# Editing a nanobody against a Herpetosiphon nuclease-family protein

The target is a PD-(D/E)XK nuclease superfamily protein from Herpetosiphon.

Target sequence: MSRNTTSGQILESLVEPVLTKNGYVFSAQPIVGQSISGGKHKLDVLITSIATPTMFIPLSLKWQEVSGSAQEKVPFEVIKLIHLVRNNPQLYPYALIVLGGEGWSSIKEFYLKNSLSTYIVDSHLVKIISLDAFITLANRKQI

Starting nanobody, numbered sequentially along the chain: QVQLQESGGGLVQPGGSLRLSCAASGTIISKKIMGWYRQAPGKERELVASIFENGKTKYAESVEGRFTISRDNVKNTLYLQMNSLKPEDTAMYYCRDVLGTSWGQGTQVTVSS

Predicted structure:
Amino acid sequence: MSRNTTSGQILESLVEPVLTKNGYVFSAQPIVGQSISGGKHKLDVLITSIATPTMFIPLSLKWQEVSGSAQEKVPFEVIKLIHLVRNNPQLYPYALIVLGGEGWSSIKEFYLKNSLSTYIVDSHLVKIISLDAFITLANRKQI
Amino acid sequence: QVQLQESGGGLVQPGGSLRLSCAASGTIISKKIMGWYRQAPGKERELVASIFENGKTKYAESVEGRFTISRDNVKNTLYLQMNSLKPEDTAMYYCRDVLGTSWGQGTQVTVSS
Repeated sequence: MSRNTTSGQILESLVEPVLTKNGYVFSAQPIVGQSISGGKHKLDVLITSIATPTMFIPLSLKWQEVSGSAQEKVPFEVIKLIHLVRNNPQLYPYALIVLGGEGWSSIKEFYLKNSLSTYIVDSHLVKIISLDAFITLANRKQI
Repeated sequence: QVQLQESGGGLVQPGGSLRLSCAASGTIISKKIMGWYRQAPGKERELVASIFENGKTKYAESVEGRFTISRDNVKNTLYLQMNSLKPEDTAMYYCRDVLGTSWGQGTQVTVSS
């Protein structure tokens, strides 16, 4: 099965072109340090901030075409990104998680409403948005 | 082991120009986001220019239009062309992999009237 190509295809065919069309400079799949688990921390995309051209916005894409385990992995991704942002505040004003695909349960709405903020300290440093919201922000140059 | 050697600093009058160089070893600068930072006395280091893997560049507002970052991938060397220098550009200048942890010794730029 080539399931990894679905997420990679969305990055290459939609996320990256939307960024390019709107004048964003970005680095794809950069290694940004060590993860909490000790291995290398590779991001999906690192985007130049429009507001502060010397700062960067980490982006993680979570894509789920059918019901599966990706929706349970979002809280750990939030923790990993909090670790990155908190340890490098001069580089990263915040991070993004983008949720897309048709396979999400009602838990998608729980994430999009910022509900993790009642359970995870500093979760405000990580903004969880839908793919449609991401495209809107990029088109408005508001990432 | 990553090593970065800055050079090209010096004393210059306002309105003058300098070109800084950064010889790198232990890393391939064309595969990294490379940047120039500066640190004035009593201030924190600040990123003033960056160049991405694909060659695109970004600048802090305070230097945009006056400074140009570039690289020579054969020599594995990063450059900063500084034109129209002002006294507020006086600082120790450093090159670095923006996402890395290594710092060089830096090179002093002094702009005095």

All structures and outcomes here are computed predictions, plausible but unverified by experiment.

Step 1. The edit is V98H, in the binder's CDR3, where valine rests against the target's F56. The predicted effect on binding is strongly unfavorable, and the starting design remains the running best. The variant has no reliable placement on the target. Histidine is bigger and more polar than valine, probably a poor match for this oily spot.

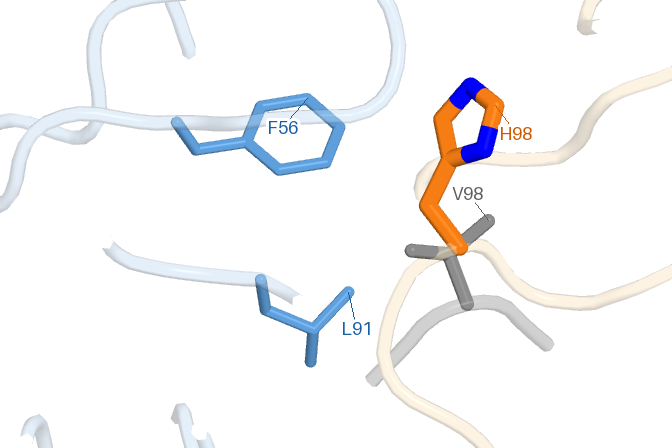
V98H beside target F56 and L91, with the old side chain in gray, the new one in orange and target residues in blue. Dashes in these pictures mark polar contacts in a single prediction; some don't hold up in repeat predictions, and the text doesn't count them.

Step 2. K58S shortens a CDR2 lysine that lies across the target's V25, T48 and P53. Under this variant, interaction with the target is predicted to be favored, so it becomes the running best. Serine gives up that packing but hydrogen-bonds to the backbone of P53. Removing a charge from a largely nonpolar patch may also help.

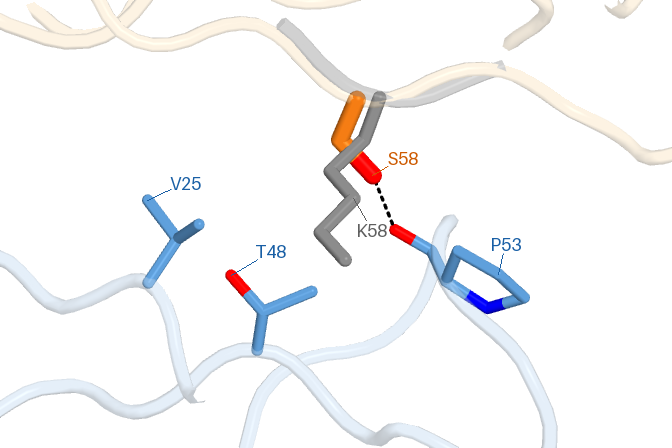
K58S with target V25, T48 and P53.

Step 3. L99F puts an aromatic ring in CDR3, where leucine touches the target's V32 and L46. After this edit, the binder is expected to hold on far more loosely than the running best does, and leucine stays. No dependable complex emerges. The stiffer, larger side chain may be hard to accommodate in this version of the interface.

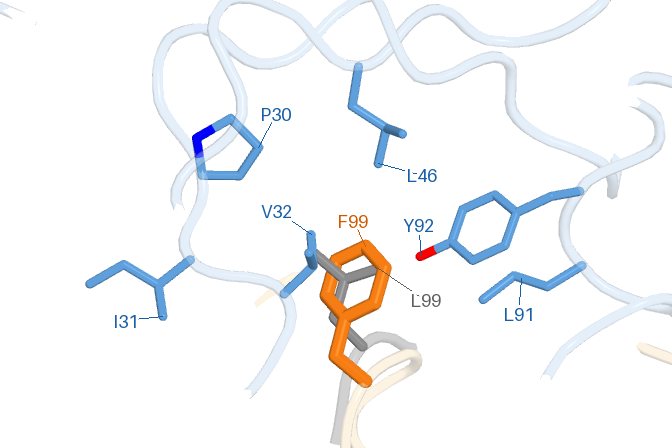
L99F among target residues including V32, L46 and L91.

Step 4. F52L replaces the CDR2 phenylalanine that covers the target's V25, F26, S27 and F56. The computed effect on binding is unfavorable, and the edit is dropped. Leucine reaches only V25 and F26. Elsewhere, the binder's V98 loses target F56, and its S58 trades the hydrogen bond to P53 for simple contact. The flat ring seems to span these strand residues in a way leucine cannot.

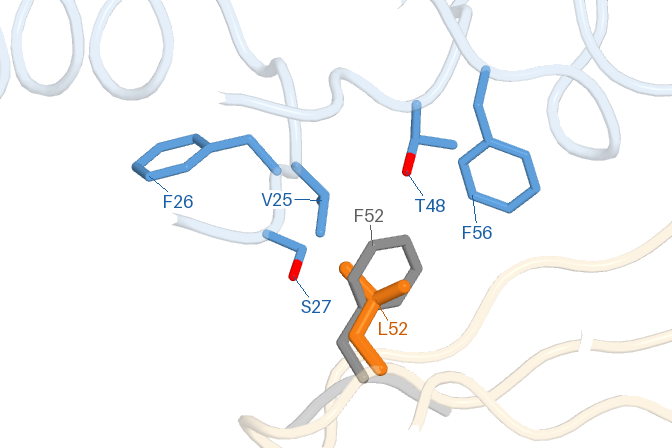
F52L with target V25, F26, S27, T48 and F56.

Step 5. E53D trims one carbon from a CDR2 glutamate that hydrogen-bonds to the target's S27. With aspartate, the modelled interaction is disfavored, so glutamate stays. The bond to S27 survives, but the one between binder S58 and the target's P53 backbone disappears. Perhaps the shorter side chain reaches its partner only by shifting the loop.

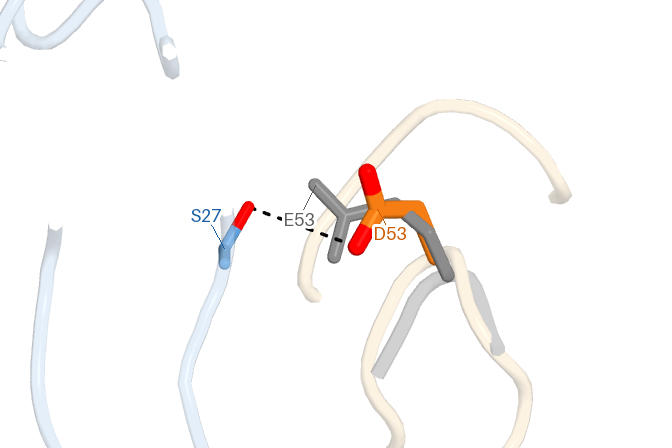
E53D next to target S27.

Step 6. I33H changes a CDR1 isoleucine that leans on the target's S27. After I33H, the predicted grip is much looser than the running best's, and the edit is discarded. The variant finds no convincing position on the target. A polar ring probably fits badly where a compact hydrocarbon sat.

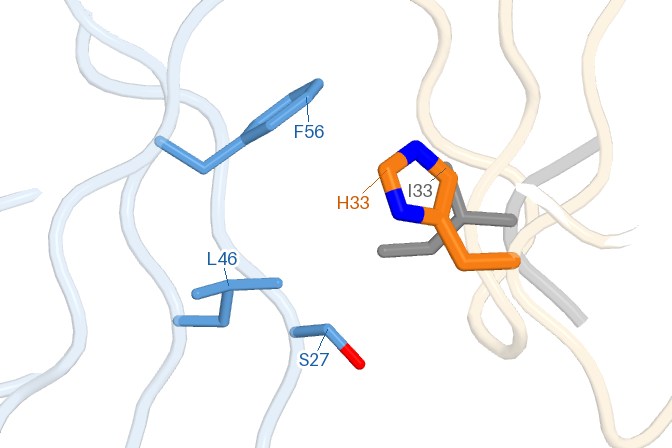
I33H near target S27, L46 and F56.

Step 7. L99I swaps the CDR3 leucine, in contact with the target's V32 and L46, for its isomer. The effect on binding is predicted to be unfavorable, and leucine is kept. Isoleucine still meets V32 but misses L46. The two are similarly greasy, so shape is the likely cause: isoleucine branches nearer the backbone and carries less bulk at its tip.

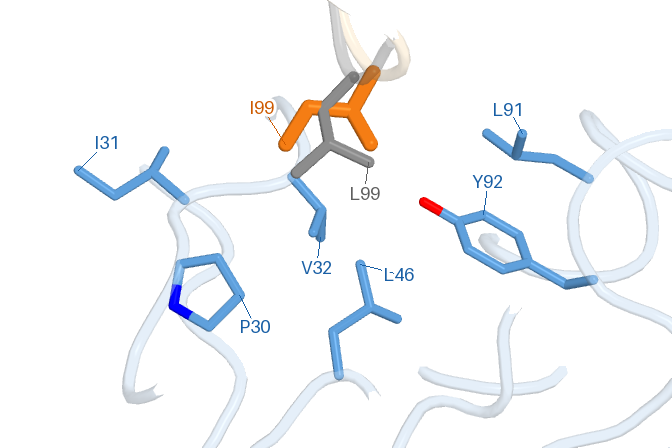
L99I among target residues including V32 and L46.

Step 8. F52Y adds a hydroxyl to the CDR2 ring that sits over the target's V25, F26, S27 and F56. Under this variant, interaction is expected to be heavily disfavored, and the running best is unchanged. No trustworthy bound arrangement appears. The hydroxyl may lack room or a polar partner. Together with step 4, this suggests a close fit to phenylalanine itself.

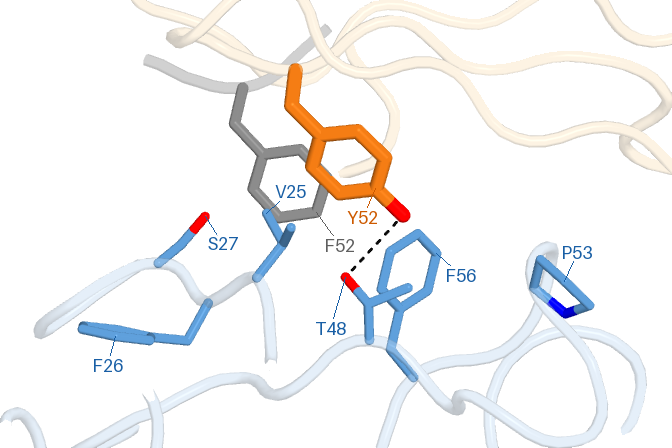
F52Y with target residues including V25, F26, S27 and F56.

Step 9. S58V replaces the CDR2 serine that hydrogen-bonds to the target's P53 backbone. After S58V, the binder is predicted to hold on much more tightly than the running best does, and valine is carried forward. It nestles against V25, T48 and P53, while the binder's framework L47 loses a contact with target F56. Valine restores the packing lysine had without the charge, which appears to be worth more than serine's hydrogen bond.

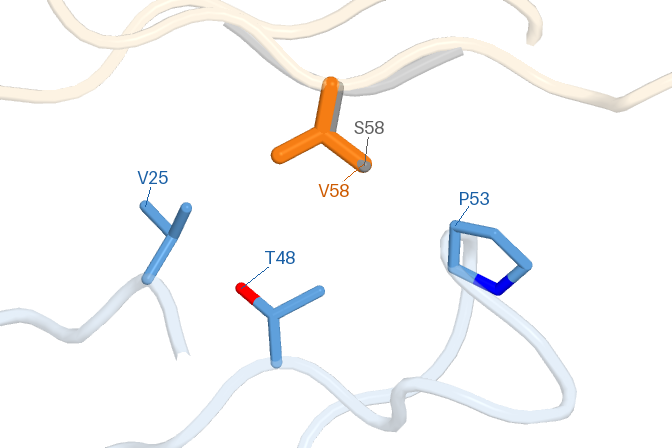
S58V with target V25, T48 and P53.

Step 10. L99F is tried with V58 now in the binder, again replacing the leucine that meets the target's V32 and L46. Its computed effect on binding is strongly unfavorable, so leucine stays. Phenylalanine touches the same two residues, and binder L47 regains target F56. These contacts do not explain the drop.

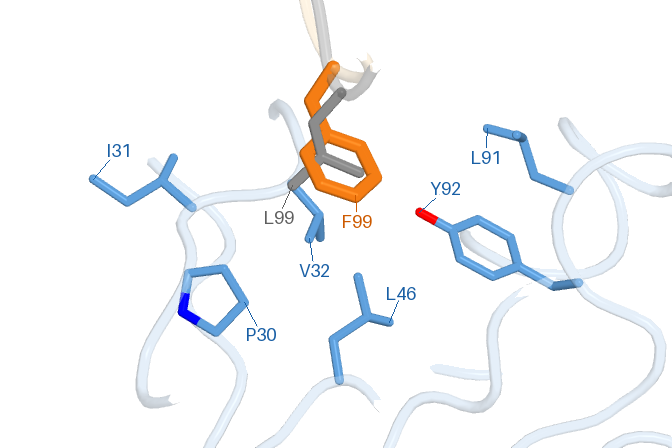
L99F in the V58 design, near target V32, L46 and L91.

Step 11. S50V alters a CDR2 serine that has no consistent contact with the target. Under this variant, the modelled interaction is favored, and it takes over as the running best. Valine reaches the target's F56. The gain probably comes from covering more of that aromatic ring with a small nonpolar side chain.

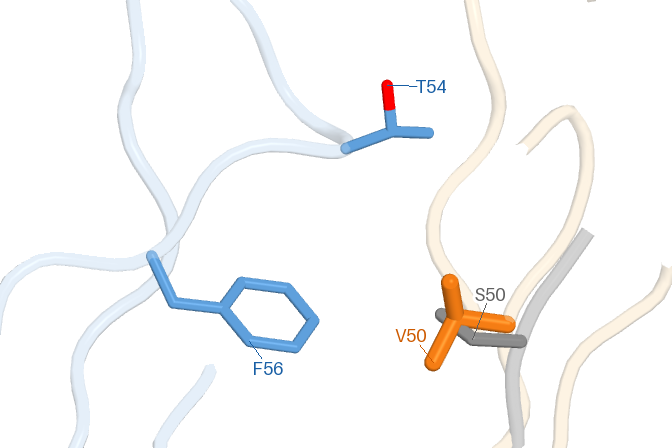
S50V beside target T54 and F56.

Step 12. L99F now goes into the binder carrying both V50 and V58, where leucine still touches the target's V32 and L46. After the edit, the binder is expected to hold on about as tightly as the running best does, which is not enough to replace it. Phenylalanine keeps both contacts and adds target L91, but binder I33 loses target S27 and F56, so gain and loss may cancel. Only V50 separates this variant from that of step 10, a sign that an edit's cost can depend on the rest of the interface.

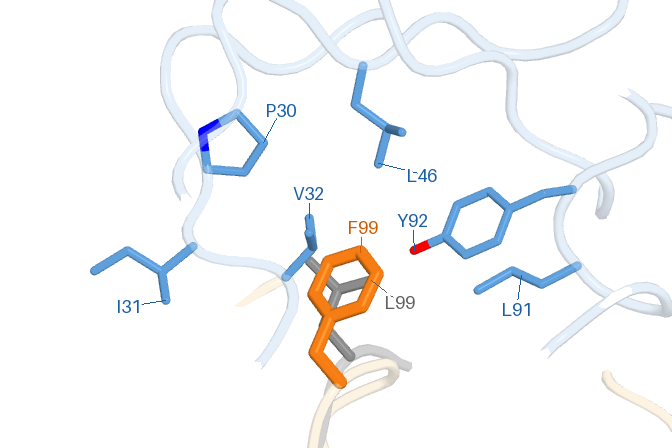
L99F in the V50 and V58 design, near target V32, L46 and L91.

Step 13. E53I puts a hydrocarbon in place of the CDR2 glutamate bonded to the target's S27. The predicted effect on binding is severely unfavorable, and glutamate remains. The variant cannot be placed with confidence. Isoleucine's side chain cannot hydrogen-bond, so it would leave the S27 hydroxyl without this partner.

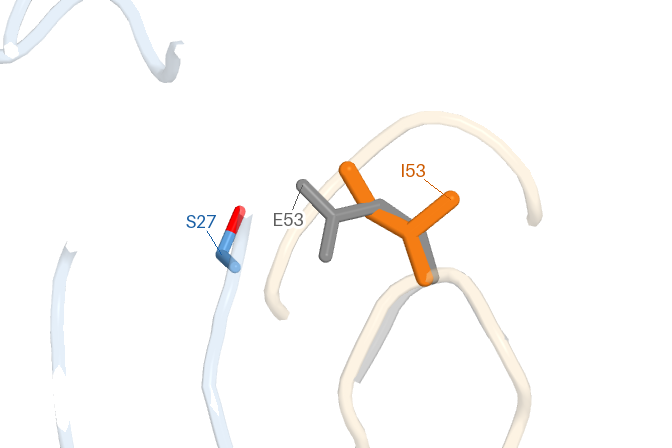
E53I near target S27, with the variant laid onto the earlier design's pose.

Step 14. I33S makes the CDR1 isoleucine, now touching the target's S27 and F56, small and polar. With serine, interaction is computed to be strongly disfavored, and the edit is set aside. As with histidine, no reliable complex forms in the prediction. Both results suggest that this position needs nonpolar bulk.

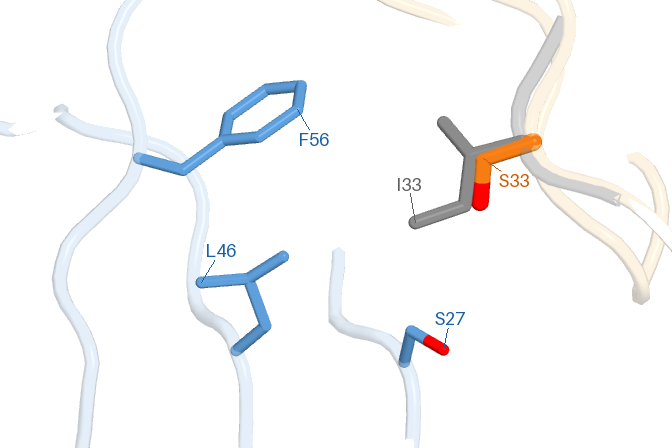
I33S near target S27, L46 and F56, with the variant laid onto the earlier design's pose.

Step 15. I33L rearranges the branching of the same CDR1 residue, which rests on the target's S27 and F56. After I33L, the expected hold is looser than the running best's, so isoleucine stays. Leucine only grazes L46 and F56 and no longer meets S27. Staying hydrophobic seems to limit the damage, but isoleucine's shape apparently fits better.

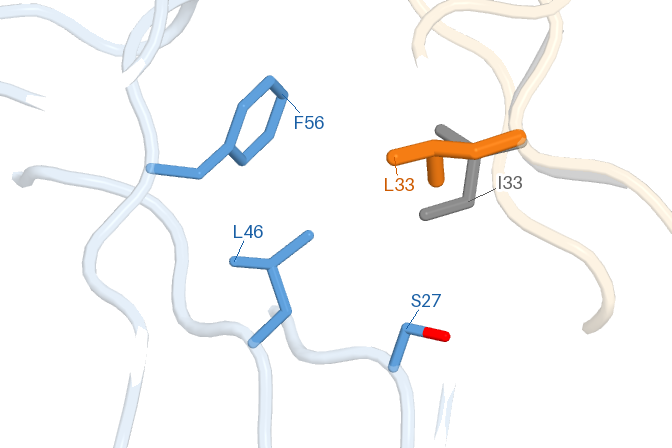
I33L with target S27, L46 and F56.

Step 16. E53S exchanges the CDR2 glutamate, the partner of the target's S27, for a short, neutral hydrogen-bonding residue. The modelled effect on binding is strongly unfavorable, and the edit is not kept. No credible docking results. Aspartate preserved the bond at a smaller cost than either serine or isoleucine incurs, so the position likely needs an acidic group with enough reach.

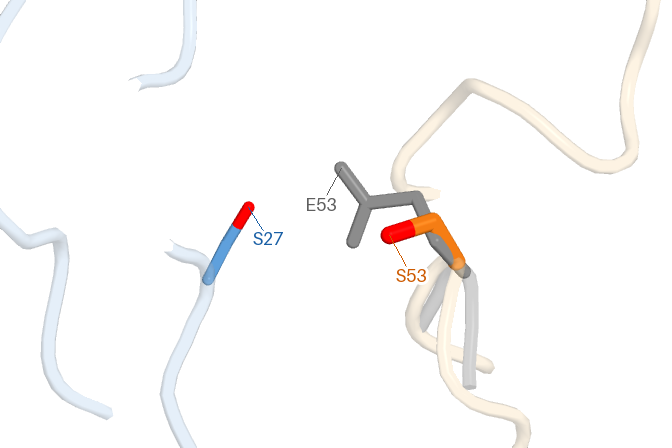
E53S next to target S27.

Step 17. V58D places an acid in CDR2, where valine contacts the target's V25, T48 and P53. Under this variant, interaction is predicted to be heavily disfavored, and valine is retained. The binder has no well-defined position on the target. Aspartate would probably have to shed water against a mostly nonpolar patch, whereas the original lysine could offer its long carbon chain and hold its charge farther away.

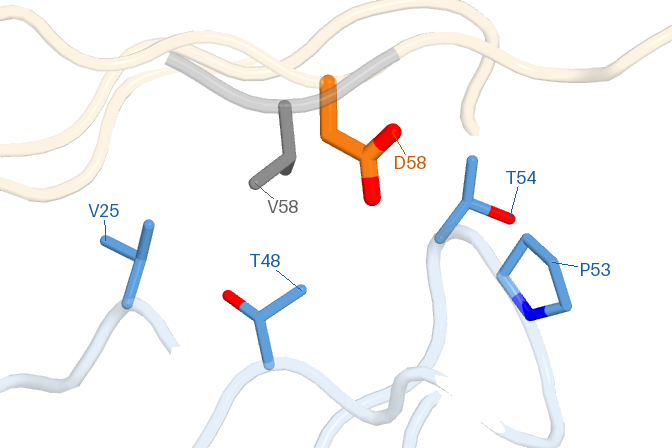
V58D with target V25, T48, P53 and T54.

The best design overall is the one from step 11, which differs from the start by S50V+K58V. It is predicted to bind far better than the starting nanobody, with a confidently modelled interface.

Final sequence: QVQLQESGGGLVQPGGSLRLSCAASGTIISKKIMGWYRQAPGKERELVAVIFENGKTVYAESVEGRFTISRDNVKNTLYLQMNSLKPEDTAMYYCRDVLGTSWGQGTQVTVSS

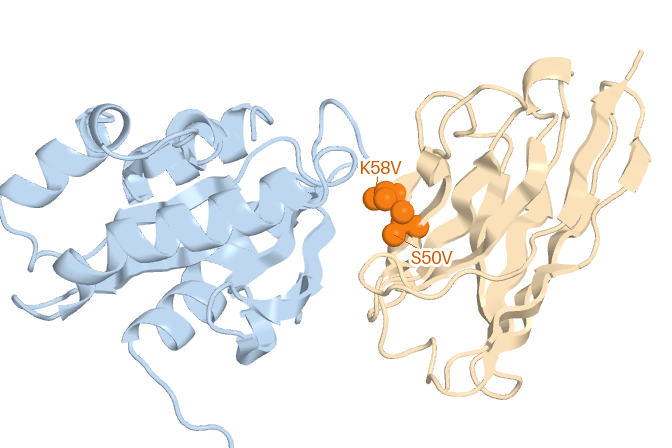
The final complex, with the target in pale blue, the binder in pale orange and the side chains that differ from the start as orange spheres.

For this target, the predictions favor closely fitted nonpolar side chains over the strand residues V25, F26, L46, T48 and F56, with CDR2 supplying much of the contact. The binder's F52 lies over target V25, F26, S27, T48 and F56, and does best as phenylalanine. Valine suits binder position 58, against V25, T48 and P53, and position 50, against F56. In CDR1, isoleucine is preferred at 33, touching S27 and F56. In CDR3, leucine at 99 meets V32 and L46, while V98 ends up against L91.

The main polar requirement appears to be a glutamate at binder position 53, bonded to target S27. The binder's E44 also bonds to target Q90, and its L47 and K56 touch T54 and V25 respectively, though none of these three was varied.

The predictions argue against polar replacements at binder position 33, histidine at 98, a charge at 58, tyrosine or leucine at 52, and shortening or neutralizing E53. Even swaps between leucine and isoleucine are costly at 33 and 99, and phenylalanine at 99 at best breaks even. What they favor is a hydrophobic side chain of the right shape at each nonpolar site.